A binder at this site on diadenosine tetraphosphate (Ap4A) hydrolase faces a mixed chemical problem. It must cover hydrophobic side chains on strands and a helix while accommodating exposed backbone and a rim of carboxylates and lysines. Here a nanobody was changed step by step, each time starting from the best design so far, the template. All structures were computed, so every effect on binding is a prediction rather than a measurement.

Target sequence: MSRCIFCDIKDNPDNIVVQNELAFAIYDKHPVSKGHILVIPKRHFDSFFEATEEEIVRLYQLINECKKIIDEQFKPSGYNVGVNVGYDAGQTVFHLHIHLIPRYKGDTTHPIGSGIRHIKD

Starting nanobody, numbered sequentially along the chain: QVQLQESGGGLVQPGGSLRLSCAASGFTFSGSLGYWVRQAPEKGLEWVSTILAKSSTAYYKDSVKGRFTVSRDNAKNTLYLQMNSLKPEDAAQYYCAKFDIDENNGGRVTTSRGQGTQVTVSS

In the starting model, the nanobody's Leu33 and Leu52 met target Ile69, while binder residues 53 to 55 hydrogen-bonded to target Glu72. The binder's Trp47, Thr50 and Phe99 lay along target residues 15 to 19.

## Step 1: Thr111Phe

Thr111Phe, in CDR3, was inferior by the score. The ring rested against target Asp14 as threonine had, but binder Tyr35 lost its hydrogen bond to that residue's backbone. The added bulk may have disturbed its neighbors.

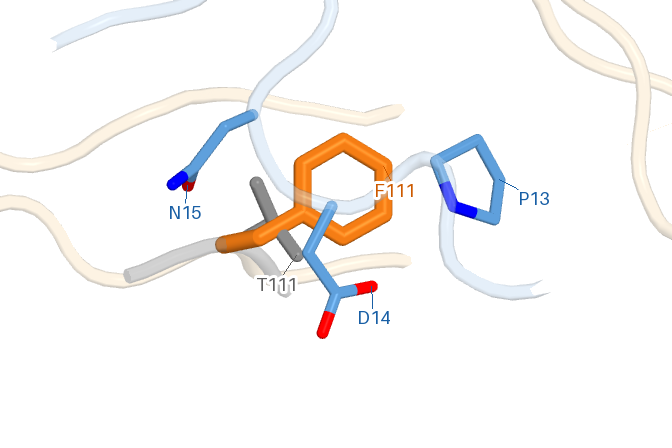
Thr111Phe beside target Pro13, Asp14 and Asn15, with the old side chain gray, the new one orange and target residues blue. The close-ups each come from a single predicted structure, whose polar contacts are dashed; the discussion ignores those that don't recur across predictions.

## Step 2: Leu52Asp

In CDR2, Leu52Asp was predicted to be severely damaging. Leucine had lain against target Ile69 and Glu72, and the variant could not be placed reliably. A carboxylate probably suited neither the hydrophobic neighbor nor the acidic one.

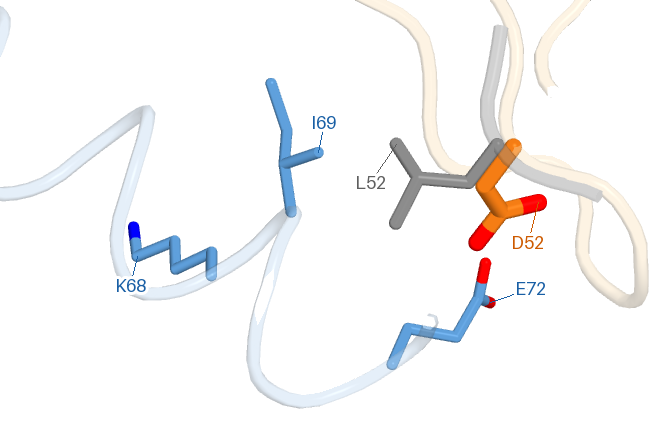
Leu52Asp laid onto the template's pose, near target Lys68, Ile69 and Glu72.

## Step 3: Leu33Asp

Leu33Asp, in CDR1, was far inferior by the score. Leucine had touched target Ile69 and Gln73, whereas aspartate gave no dependable complex. Burying a charge there was probably costly.

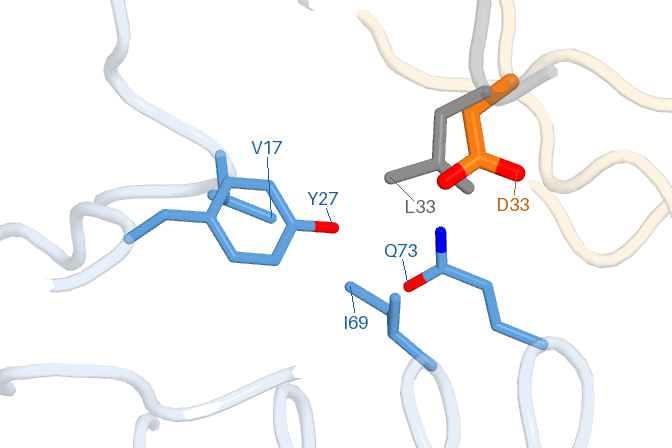
Leu33Asp laid onto the template's pose, near target Val17, Tyr27, Ile69 and Gln73.

## Step 4: Thr50Pro

The prediction for Thr50Pro in CDR2 was heavy damage. Threonine had hydrogen-bonded to the backbone of target Val17, and the variant's placement was uncertain. Proline cannot donate a hydrogen bond and may also have distorted the nanobody's backbone.

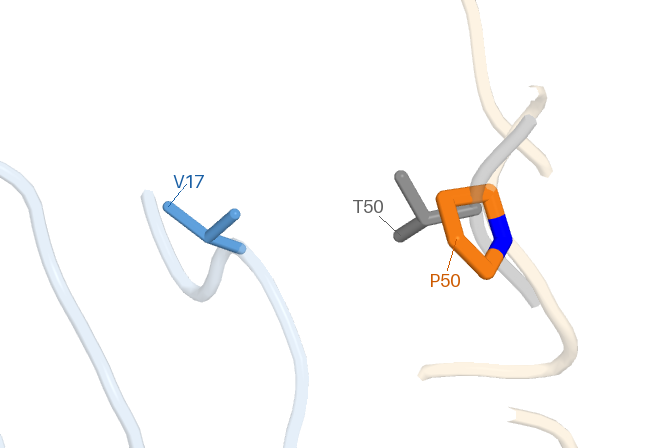
Thr50Pro laid onto the template's pose, beside target Val17.

## Step 5: Lys54Glu + Val109Met

Lys54Glu + Val109Met was superior by the score and became the template. In CDR2, Glu54 kept the backbone hydrogen bond to target Glu72 and, despite that nearby like charge, gained a salt bridge to target Lys75. In CDR3, Met109 touched target Tyr27 as valine had, while binder Glu103 lost its salt bridge to target Lys34. The new charge pair plausibly helped, but neither change was tested alone.

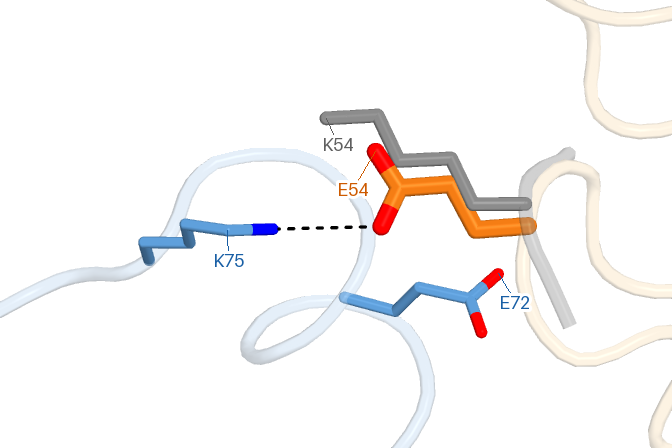
Lys54Glu with target Glu72 and Lys75.

## Step 6: Leu33Phe

Leu33Phe was predicted to be highly damaging. Leucine's contact with target Ile69 gave way to an unreliable model, suggesting that a rigid ring was too large for the space.

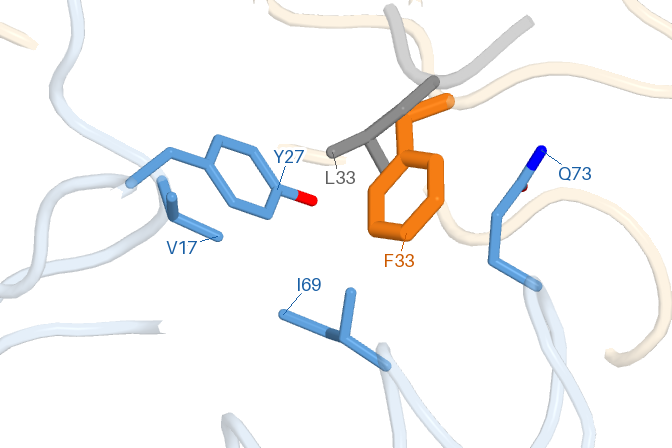
Leu33Phe among target Val17, Tyr27, Ile69 and Gln73.

## Step 7: Arg108Asp

By the score, the CDR3 charge reversal Arg108Asp was greatly inferior. In this template, arginine hydrogen-bonded to the target's His30 and Lys29 backbone and leaned on its Pro31. Aspartate yielded no convincing arrangement, perhaps because it lacks arginine's reach and hydrogen-bond donors.

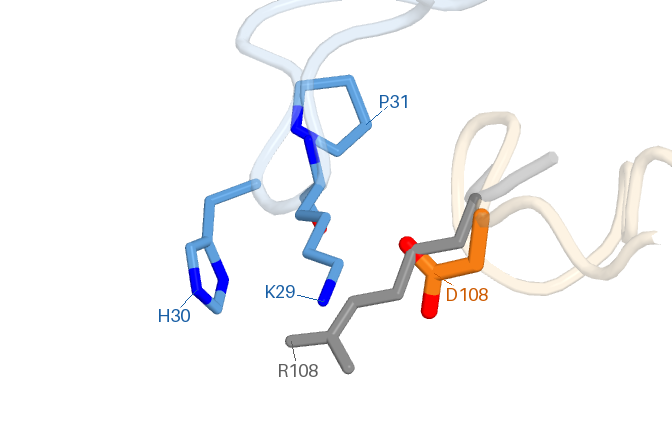
Arg108Asp near target Lys29, His30 and Pro31.

## Step 8: Leu52Phe

Severe damage was predicted for Leu52Phe. Leucine had fitted against target Ile69 and Glu72, but no trustworthy complex emerged with the ring. Taken with step 2, this suggested that shape mattered as well as hydrophobicity.

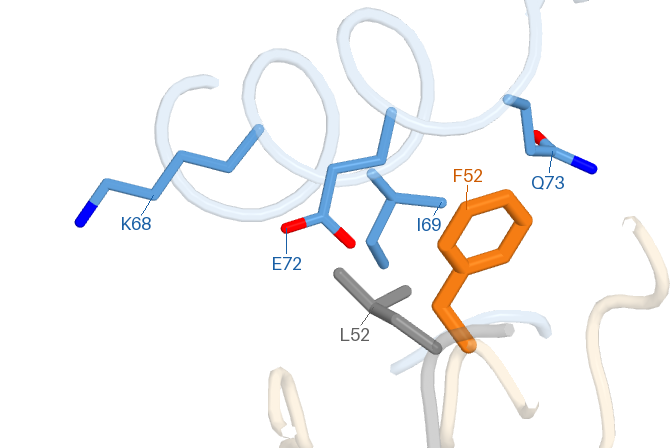
Leu52Phe beside target Lys68, Ile69, Glu72 and Gln73.

## Step 9: Met109Phe

Met109Phe was inferior to the template by the score. Both side chains lay against target Tyr27, so the contacts did not explain the difference.

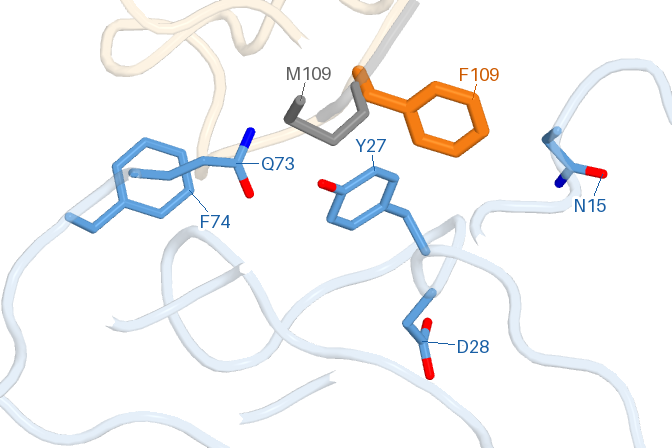
Met109Phe with target Tyr27 and neighbors including Asn15 and Phe74.

## Step 10: Leu33Ile + Phe99Gln

Together, Leu33Ile + Phe99Gln were predicted to be damaging. Binder residue 33 shifted from target Ile69 to Gln73. In CDR3, Phe99 had covered target Asn15, Ile16, Val17 and Tyr27, whereas glutamine kept only Tyr27 and hydrogen-bonded to the target's Asp14 backbone. Lost nonpolar coverage was a plausible cause, though this step could not separate the changes.

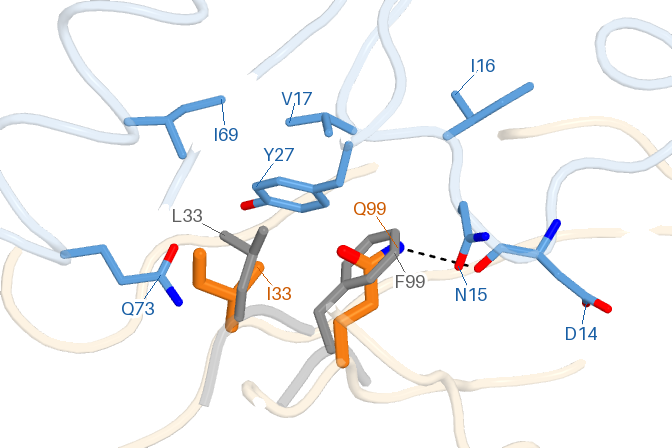
Leu33Ile + Phe99Gln with target residues including Asp14, Val17, Tyr27, Ile69 and Gln73.

## Step 11: Leu33Met

Leu33Met came out far inferior by the score. Methionine touched target Gln73 instead of Ile69, and the binder's Ser55, Phe99 and Arg108 lost contacts with target Glu72, Ile16 and His30, respectively. The longer chain may have unsettled the wider interface.

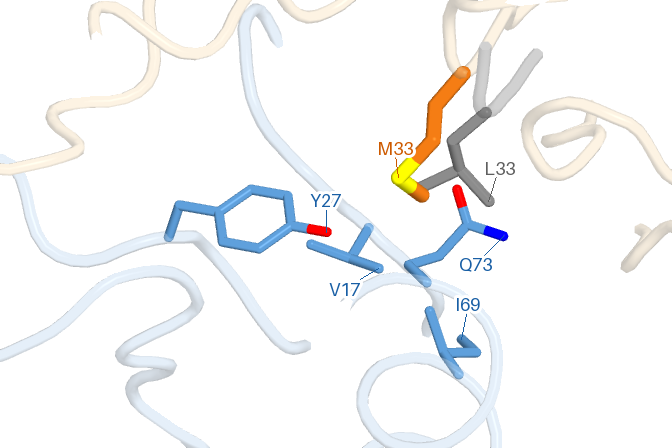
Leu33Met among target Val17, Tyr27, Ile69 and Gln73.

## Step 12: Tyr35Arg

Tyr35Arg, in CDR1, was predicted to be advantageous and was carried forward. Arginine preserved tyrosine's hydrogen bond to the backbone of target Asp14. A positive charge may have suited this acidic neighborhood, although Arg35 showed no salt bridge.

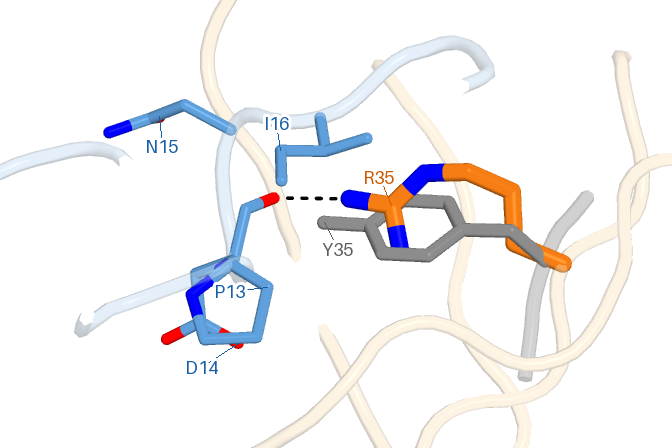
Tyr35Arg beside target Pro13, Asp14, Asn15 and Ile16.

## Step 13: Ser32His

The CDR1 change Ser32His left the score about level, so the template stayed. Neither residue made steady contact with the target, and a new contact between binder Met109 and target Phe74 brought no evident benefit.

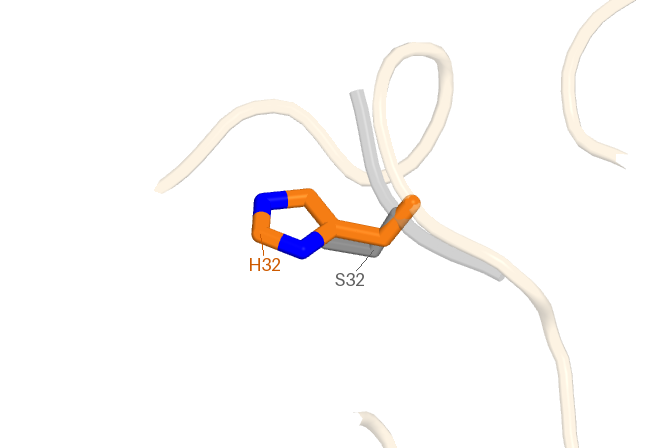
Ser32His, with no target residue close enough to be drawn.

## Step 14: Ser55Gly

Ser55Gly, in CDR2, was predicted to be tolerated but was not kept. Serine's backbone and side-chain hydrogen bonds to target Glu72 disappeared. They may have been worth little because water could replace them.

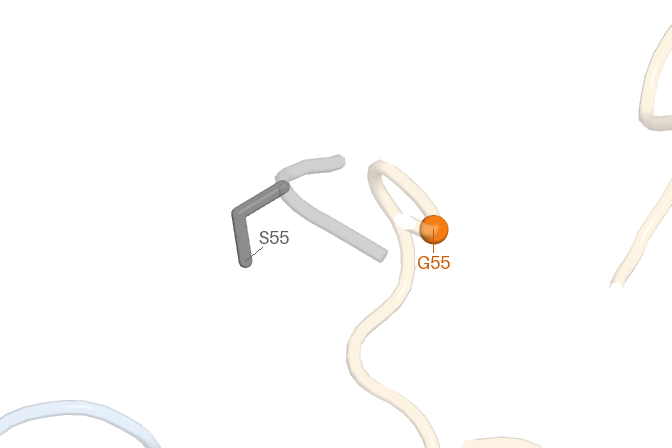
Ser55Gly, with the old binder laid onto the new pose and no target residue near enough to draw.

## Step 15: Leu33Ile

Alone, Leu33Ile was roughly equal by the score, and leucine stayed. Isoleucine kept the contact with target Gln73 and lost Ile69, suggesting that a leucine-sized aliphatic group mattered more than that particular contact. This also pointed to Phe99Gln as the likelier problem in step 10, although the template had since changed.

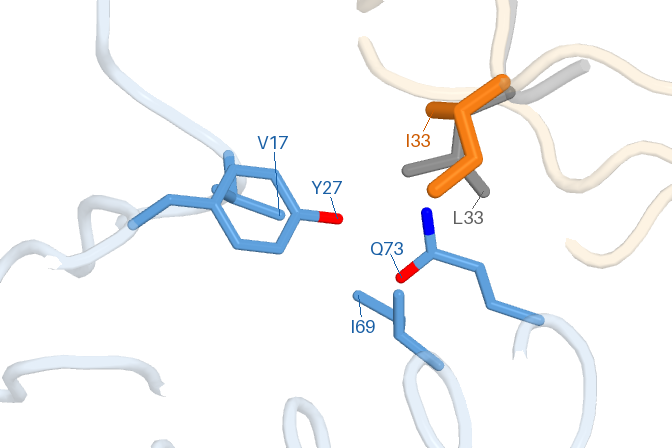
Leu33Ile among target Val17, Tyr27, Ile69 and Gln73.

## Step 16: Thr111Ser

Thr111Ser was superior by the score and entered the template. Threonine had by now only grazed target Asp14 and Asn15, while serine settled against Asp14 and hydrogen-bonded to its backbone. Removing the methyl group probably let the hydroxyl approach more favorably.

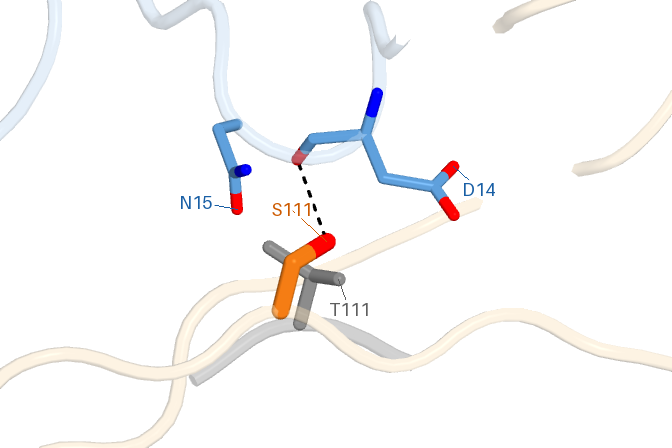
Thr111Ser with target Asp14 and Asn15.

## Step 17: Arg108Asn + Ser111Met

Arg108Asn + Ser111Met was predicted to be strongly damaging. Arginine had only brushed target Lys29 and Pro31 in this template, and asparagine gained a hydrogen bond to the Lys29 backbone. Methionine still touched target Asp14 but lost serine's hydrogen bond. Extra bulk at 111 or lost charge at 108 would each fit earlier steps, so the cause remained unresolved.

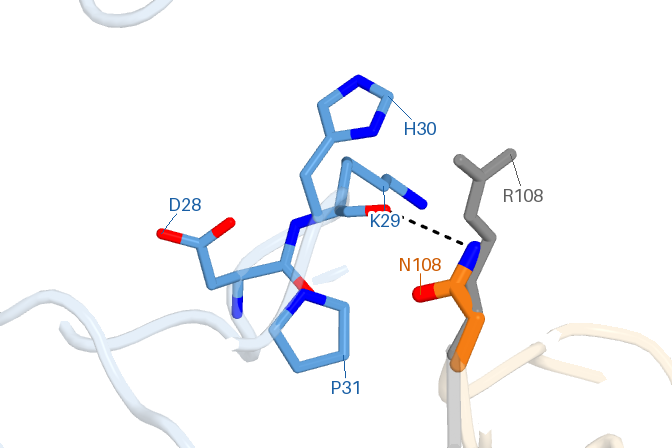
Arg108Asn near target Asp28, Lys29, His30 and Pro31.

## Step 18: Thr50Ile + Glu54Thr

By the score, Thr50Ile + Glu54Thr was inferior. Isoleucine replaced the hydrogen bond to target Val17 with nonpolar contact, although binder Trp47 gained a bond to that backbone. Thr54 added a hydrogen bond to target Glu72 but gave up the salt bridge to target Lys75. Either loss could have been responsible.

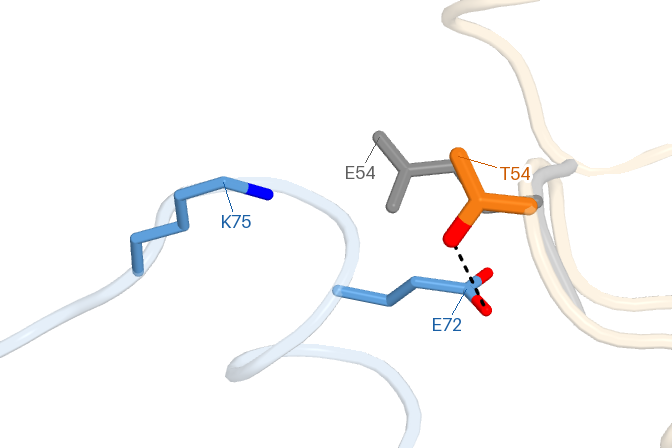
Glu54Thr with target Glu72 and Lys75.

## What this target wants

The best design carried Tyr35Arg + Lys54Glu + Val109Met + Thr111Ser. It was far superior to the start by the score, and its interface was predicted with moderate confidence.

Final sequence: QVQLQESGGGLVQPGGSLRLSCAASGFTFSGSLGRWVRQAPEKGLEWVSTILAESSTAYYKDSVKGRFTVSRDNAKNTLYLQMNSLKPEDAAQYYCAKFDIDENNGGRMTSSRGQGTQVTVSS

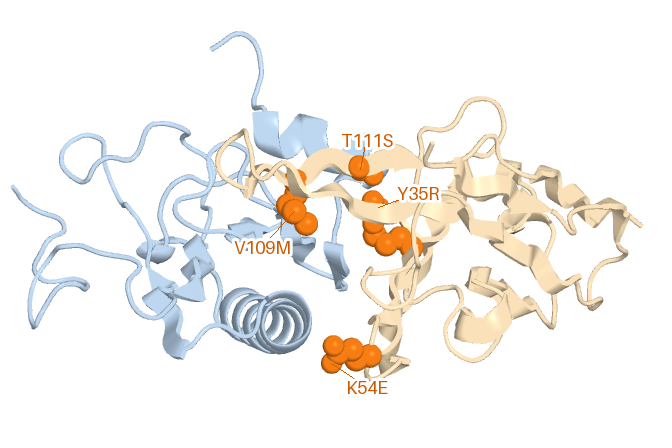
The final complex, with the target pale blue, the binder pale orange and side chains that differ from the start as orange spheres.

The predictions favored compact aliphatic side chains against the target helix bearing Ile69: leucine or isoleucine at binder position 33, and leucine at 52. They also supported keeping the binder's Phe99 over target Val17 and Tyr27, and its Thr50 at the Val17 backbone, though that evidence came partly from paired changes. Binder Leu45, Trp47 and Tyr59 made contacts too but were never varied.

Around this core, the models preferred arginine at binder position 35 and a small serine at 111, both bonding to the backbone of target Asp14. Glutamate at 54, facing target Lys75, was favored jointly with methionine at 109. Positions 32 and 55 each tolerated the one change tried.

The predictions argued against aspartate or phenylalanine at binder positions 33 and 52, methionine at 33, proline at 50, aspartate at 108, and phenylalanine at 109 or 111. Overall, they favored a closely fitted hydrophobic center edged with well-placed hydrogen bonds and complementary charges.